Client: The target is the CRISPR-associated endoribonuclease Cas2 from Actinomycetota: MDLLVAYDVATRDREGERRLAEVAAVCERYGVRVQYSVFECRLTATAAESLVVELEATILPSDDSVLIYRFPGDLRTSRQALGRRRGSGPAGPWIV

The starting binder is a nanobody: QVQLVESGGGLVQAGGSLRLSCAASGRDSSVNDVGWFRQAQGKEREFVATIKLSDGGAYYTNSVKGRFTISRDDATNTVYLQMNSLKPEDTAIYYCAARVLDPLIIYIGARGYAYWGQGTQVTVSS

Folding the sequences together gives this model.
């Protein structure tokens, strides 16, 4: 299951900064950072189930936004990269 | 195709305990997790706890960790929320909700849940 995770966490206080770090840490366990707040993930169905509930338990919905886009196939066929590359994406041996 | 019915709400003194039940009827094999949201007067619904149906993994918002326990009885298709050490801040309408992953966009938050119960009031007095 190929996913793009994009988030925007409000960092108006220490609690918001803590949540930002936690959201990033969750996403790093499941995928590869491709932009500051954007991750590409290649997951089994079971791992995708866990990612969703972990993010649910982490965010504060009045302040934070997380969007997860599902790709019907390999997201590499839908991606065009220009300029400096950040990370390798989920094309490698990502096993979760 | 899933109907959720909550029970077990009521009035309790601070420090007390309540157990909420969510009985599910009907079937949807695509349900990812079943859990609880709560809504205090004048506030948005907020996530409390959820349990993954595939492996029974339980997840909690920080303010309830160590006090609340979510569990599931597979035989009766019922999800429970054991609430201990209740505080006045826990006063809210508690909603049972079931998530089905959208095929294109997966929302985090209440918007990501497809099935909802009617809610049960929990009131914690000081």
């Amino acid at each position: 299951m190929d996913l793009l995770v994009a988030y925007d966490v409000a960092t108006r206080d220490r609690e918001g900064e803590r949540r930002l770090a936690e959201v990033a840490a969750v996403c790093e366990r499941y995928g590869v950072r491709v932009q500051y707040s954007v991750f590409e993930c290649r997951l089994t169905a079971t791992a995708a189930e866990s990612l969703v509930v972990e993010l649910e338990a982490t965010i504060l919905p009045s302040d934070d936004s997380v969007l997860i886009y599902r790709f019907p196939g390999d997201l590499r066929t839908s991606r065009q990269a220009l300029g400096r590359r950040r990370g390798s994406g989920p094309a490698g041996p990502w096993i979760v | 195709q899933v109907q959720l019915v909550e029970s077990g709400g009521g009035l309790v003194q601070a420090g007390g305990s309540l157990r909420l039940s969510c009985a599910a009827s009907g079937r949807d094999s695509s349900v990812n997790d079943v859990g609880w949201f709560r809504q205090a007067q004048g506030k948005e619904r907020e996530f409390v706890a959820t349990i993954k149906l595939s492996d029974g993994g339980a997840y909690y918002t920080n303010s309830v960790k160590g006090r609340f326990t979510i569990s599931r009885d597979d035989a009766t298709n019922t999800v429970y929320l054991q609430m201990n050490s209740l505080k006045p801040e826990d006063t809210a309408i508690y909603y049972c909700a079931a998530r089905v992953l959208d095929p294109l966009i997966i929302y985090i938050g209440a918007r990501g849940y497809a099935y909802w119960g009617q809610g049960t009031q929990v009131t914690v007095s000081s």

Where do they meet?

Consultant: Along the target's helix around E49 to A57 and its strand from V66 to R70. The nanobody's CDR1, CDR2 and framework meet the helix, while CDR3 spans both. Numbering is sequential along each chain, not by antibody convention. All structures and binding effects here are predictions rather than measurements.

Client: Round 1 edits the binder with N32->Y and L104->F. N32 in CDR1 touches target E49, and L104 in CDR3 shares a backbone hydrogen bond with target R70. What happens?

Consultant: Computed binding goes down. Both contacts survive, but binder S54 and L101 lose theirs with target E49 and V52. Either ring might disturb the loops.

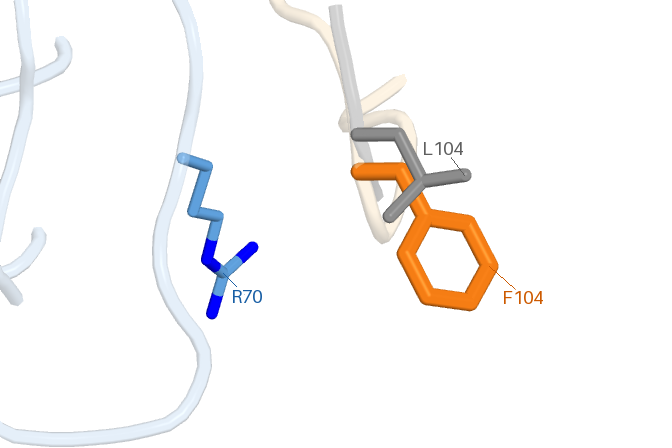
L104->F beside target R70, with the old side chain gray, the new one orange and target residues blue. Each close-up shows one of several predicted models, with close polar atoms joined by dashes; the description keeps to bonds found in a majority of the models.

Client: Round 2 pairs K52->R with I106->V. K52 in CDR2 contacts target E49 and V53 and hydrogen-bonds to S50. I106 in CDR3 rests against target V52, I68 and R70, pairing backbones with I68.

Consultant: The variant ranks far lower, with no reliable placement. Valine may underfill a hydrophobic space, or arginine may crowd the helix.

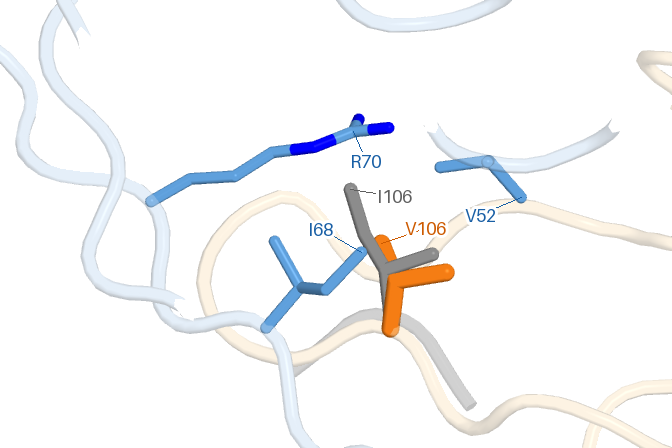
I106->V with target V52, I68 and R70.

Client: Round 3 is R99->V in CDR3. The arginine touches target V52 and forms a salt bridge with E56.

Consultant: It is a much poorer predicted binder, and its position is uncertain. Valine has neither the reach nor the charge for that bridge.

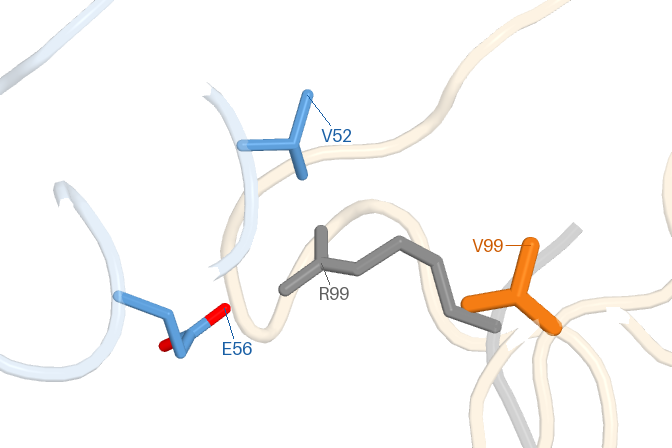
R99->V overlaid on the earlier pose, with target V52 and E56.

Client: And R99->Y in round 4, replacing the same contacts?

Consultant: Computed binding drops sharply, again without a dependable pose. Bulk and a hydroxyl apparently cannot replace a positive charge beside target E56.

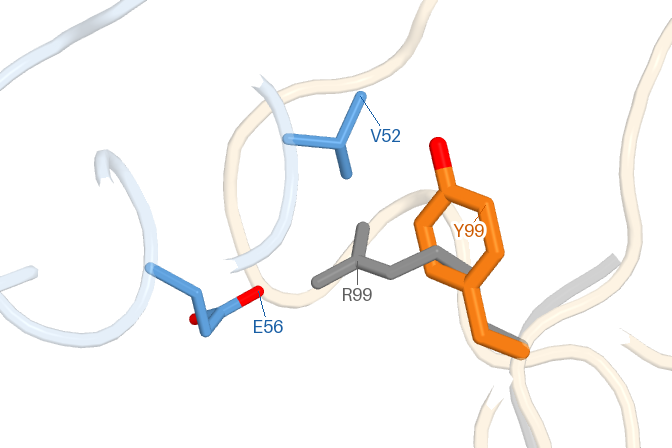
R99->Y overlaid on the earlier pose, with target V52 and E56.

Client: Round 5 combines I105->S and G109->K in CDR3. I105 grazes target I68, and G109's backbone hydrogen-bonds to target E56.

Consultant: The pair is predicted to destabilize the complex greatly, leaving the binder's placement unresolved. Glycine may allow a close approach that lysine blocks, though serine could also contribute.

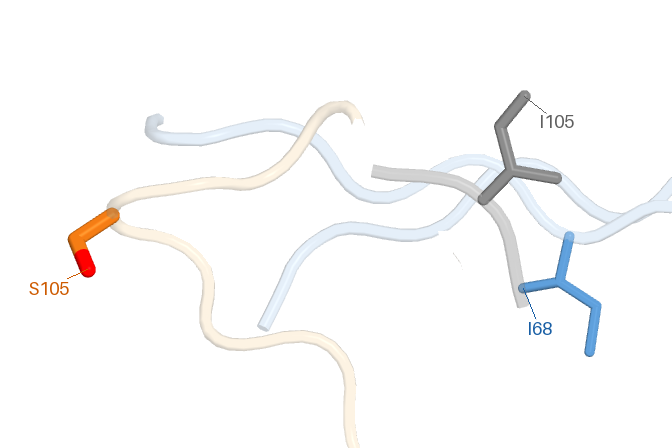
I105->S overlaid on the earlier pose, with target I68.

Client: Round 6 tries D102->E with G109->K. D102 in CDR3 only brushes target R70, while G109 has its bond to E56.

Consultant: This ranks far lower too, with no trustworthy pose. The shared lysine becomes a suspect, but is never tested alone.

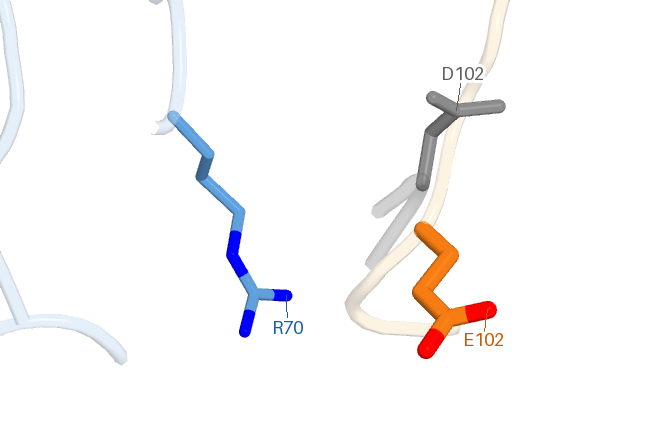
D102->E overlaid on the earlier pose, with target R70.

Client: Round 7 has I106->L and G109->R, at the residues bonded to target I68 and E56.

Consultant: Computed binding falls steeply and no clear pose emerges. Position 109 may lack room for long side chains, even positive ones near a glutamate. Leucine's different branching could also fit poorly.

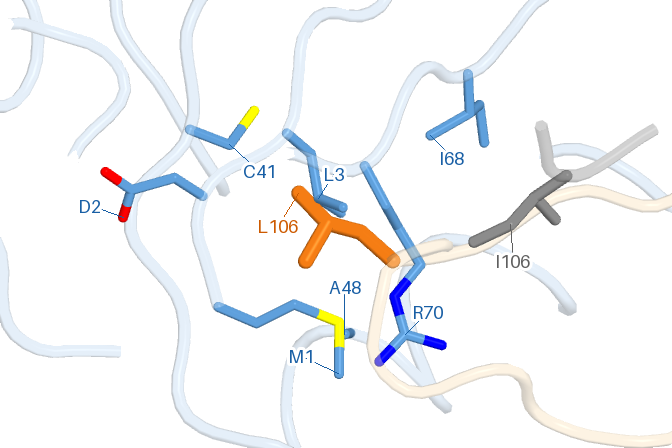
I106->L overlaid on the earlier pose, with target residues including L3, A48, I68 and R70.

Client: Round 8 is L104->Y alone, where the backbone bonds to target R70.

Consultant: It ranks about level, so the starting design remains the running best. The bond persists, probably because it depends little on the side chain.

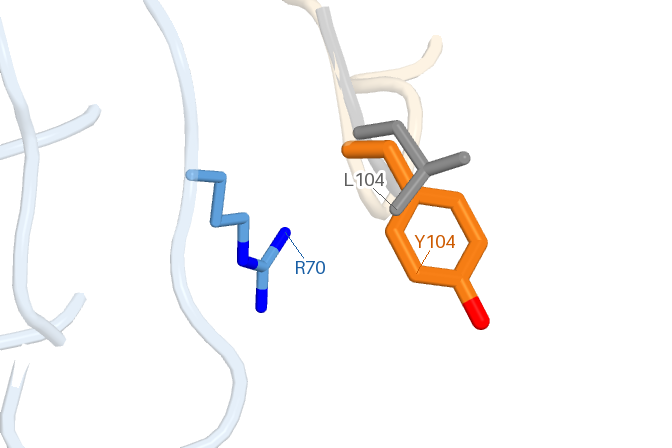
L104->Y beside target R70.

Client: Round 9 joins K52->R and D102->S. The lysine meets target E49, S50 and V53, and the aspartate skims R70.

Consultant: The result is a poorer predicted binder. Arginine keeps target E49 and the S50 hydrogen bond but loses V53, while serine still skims R70. The lost packing or the lost negative charge could be responsible.

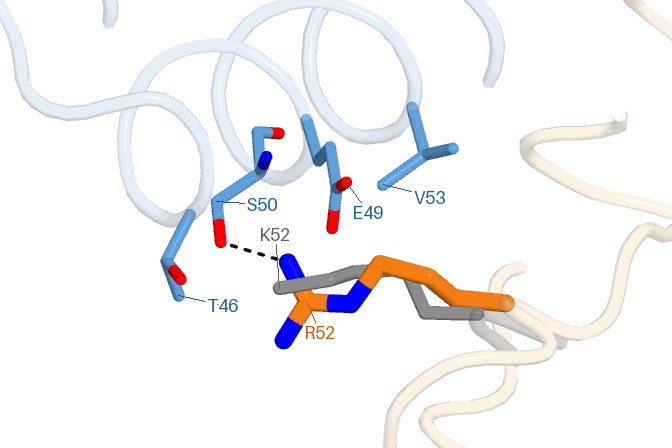
K52->R with target T46, E49, S50 and V53.

Client: Round 10 makes Y59->H in CDR2, where tyrosine lies against target V53 and E54.

Consultant: That edit is predicted to destabilize the complex severely, and the pose becomes doubtful. The smaller, more polar ring probably covers the helix less well.

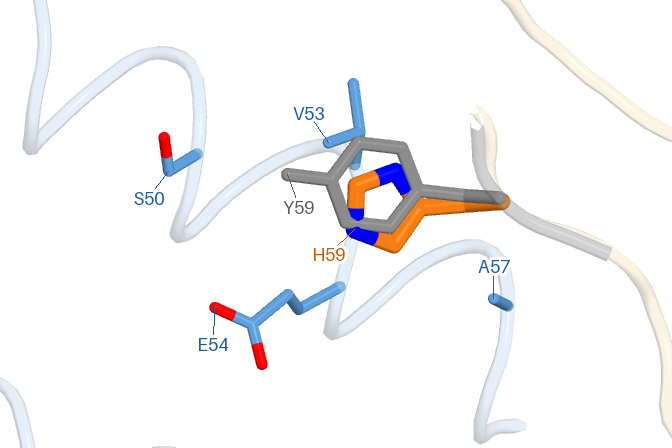
Y59->H with target S50, V53, E54 and A57.

Client: Round 11 is A110->P in CDR3. The alanine has no consistent target contact.

Consultant: Computed binding goes up, making this the running best. Proline settles against target P61, and binder E44 and Y113 gain contacts with target S62 and E56. Its ring may both add surface and stiffen the loop.

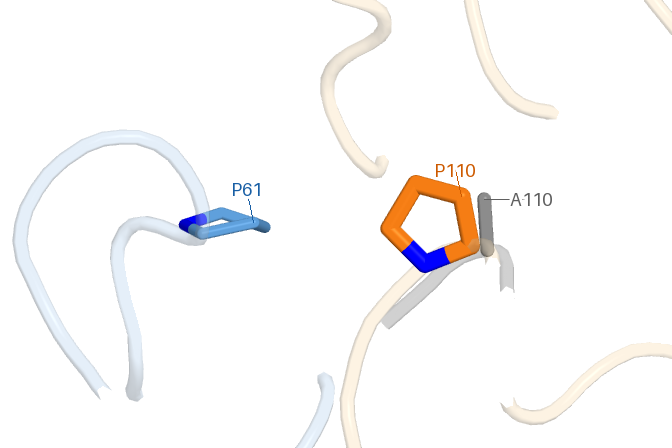
A110->P beside target P61.

Client: Round 12 adds R99->V and D102->W. R99 bridges to target E56, and D102 now has a backbone hydrogen bond with target R70.

Consultant: It ranks far below the running best and lacks a credible pose. Losing the salt bridge could suffice, as round 3 suggests, so tryptophan's effect is unclear.

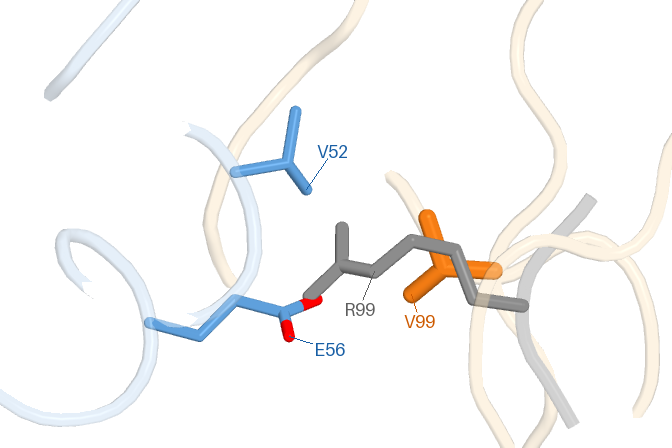
R99->V with target V52 and E56.

Client: Round 13 brings K52->L and Y107->R. K52 touches target E49 and V53 and bonds to S50, while Y107 in CDR3 leans on target L67.

Consultant: This is a better predicted binder, and both edits join the running best. Leucine keeps target E49 and V53 without the hydrogen bond, and arginine only grazes V66 and L67. Leucine may suit the hydrophobic V53, but the contacts don't explain the gain or say which edit supplies it.

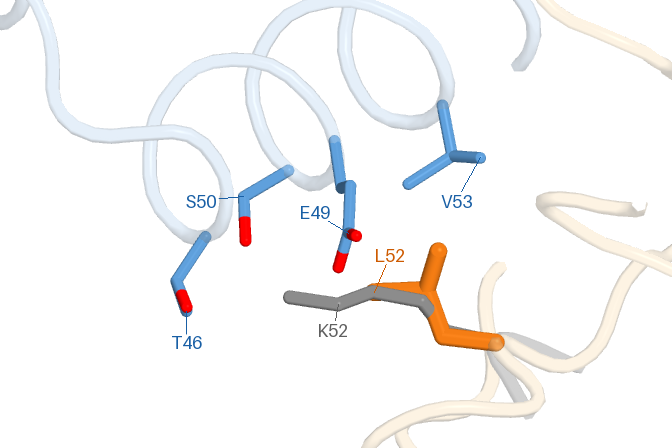
K52->L with target T46, E49, S50 and V53.

Client: Round 14 tries P103->L and L104->F in CDR3. P103 has a faint contact with target R70, and L104 has its backbone bond there.

Consultant: The variant ranks lower. Those contacts remain, but binder I108 loses a backbone hydrogen bond with target V66. Removing proline may loosen the loop, though phenylalanine, also present in round 1, could be responsible.

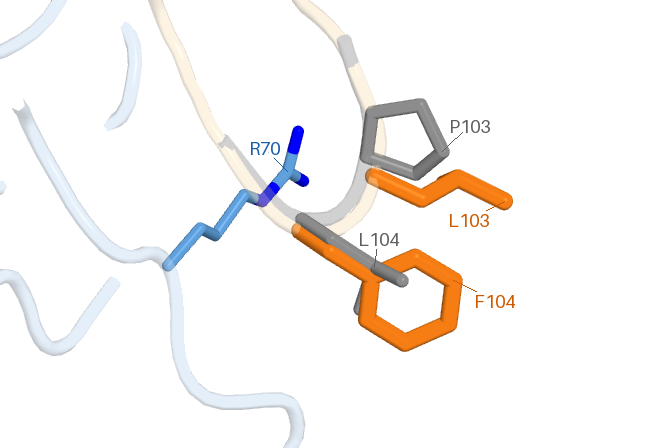
P103->L and L104->F beside target R70.

Client: Round 15 is L101->Y with I105->F, both in CDR3. L101 sits against target V52, and I105 now against target Y69.

Consultant: Computed binding goes down a long way. Both contacts give way to glancing ones, tyrosine with target R70 and phenylalanine with I68. One or both rings may be too bulky.

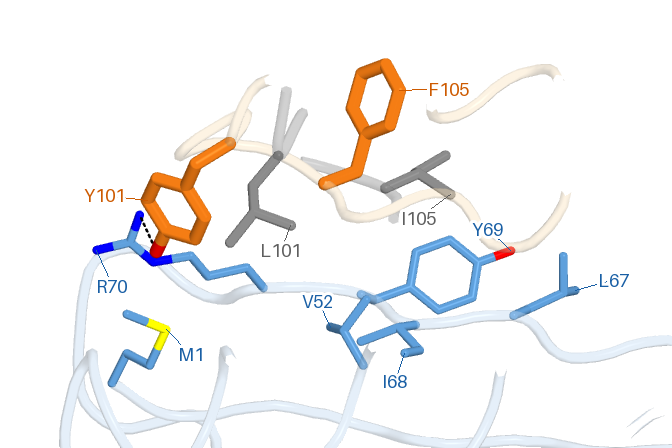
L101->Y and I105->F with target residues including V52, I68, Y69 and R70.

Client: Round 16 combines I105->V and A114->D in CDR3. I105 touches target Y69, and A114 makes no lasting contact.

Consultant: Together they are predicted to stabilize the complex, and both enter the running best. Valine keeps target Y69, aspartate has no steady partner, and binder R107 now rests on target L67. The smaller valine may let the strands settle together, but neither edit is isolated.

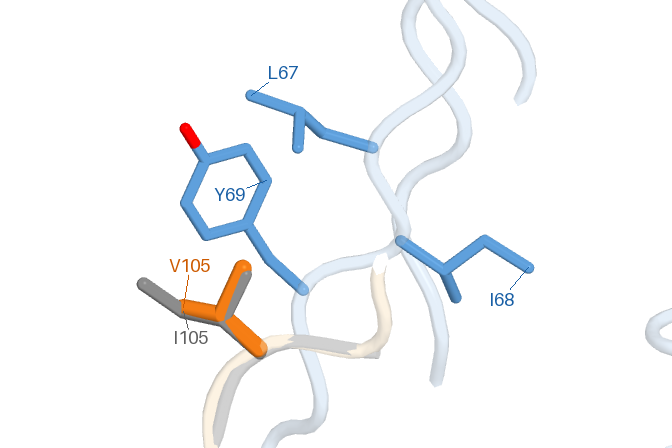
I105->V with target L67, I68 and Y69.

Client: Round 17 pairs D33->M and D102->K. D33 in CDR1 touches target V53, and D102's backbone bonds to target R70.

Consultant: It is a far poorer predicted binder. Methionine touches target E49 and V53, while lysine merely brushes M1 and E49. The binder loses R99's salt bridge, L101's packing and L104's backbone bond. Lysine may be repelled by target R70, or removing D33 may unsettle CDR3.

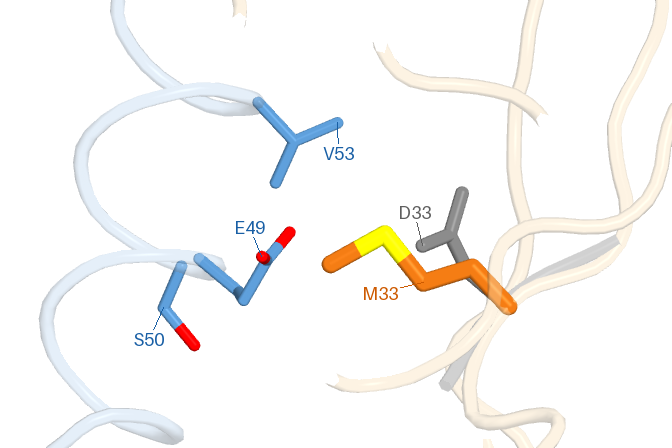
D33->M with target E49, S50 and V53, the old binder overlaid on the new pose.

Client: Which design comes out best overall?

Consultant: The one from round 16, carrying K52->L, I105->V, Y107->R, A110->P and A114->D. It ranks far higher than the start, with a confidently predicted interface.

Its sequence is: QVQLVESGGGLVQAGGSLRLSCAASGRDSSVNDVGWFRQAQGKEREFVATILLSDGGAYYTNSVKGRFTISRDDATNTVYLQMNSLKPEDTAIYYCAARVLDPLVIRIGPRGYDYWGQGTQVTVSS

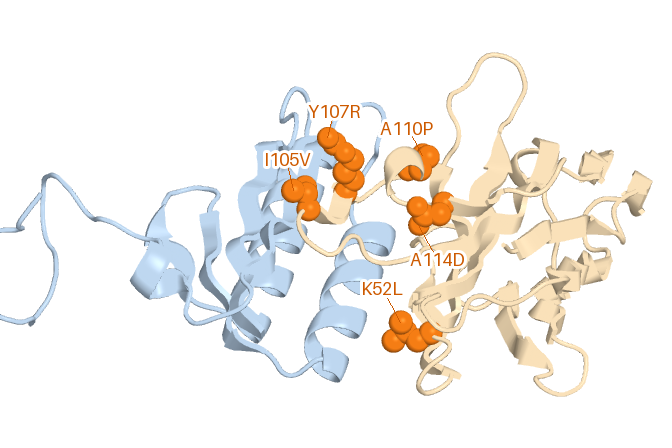
The final complex, target pale blue and binder pale orange, with the changed side chains as orange spheres.

Client: So what does this target want from a binder?

Consultant: The predictions favor a CDR3 that pairs backbones with target V66, I68 and R70 through binder positions 108, 106 and 104, with aliphatic side chains at 101, 106 and 108 around target V52. They favor arginine at binder 99 for target E56, tyrosine at 59 over the helix, and proline at 110 against target P61. Binder 104 tolerates tyrosine.

Evidence from paired edits is less certain. In the binder, it favors leucine at 52, valine at 105, arginine at 107 and aspartate at 114, along with keeping D102, I106 and G109. The things to avoid are losing the R99 salt bridge, histidine at 59 and, more tentatively, long side chains at 109 or aromatic rings at 101 and 105 together.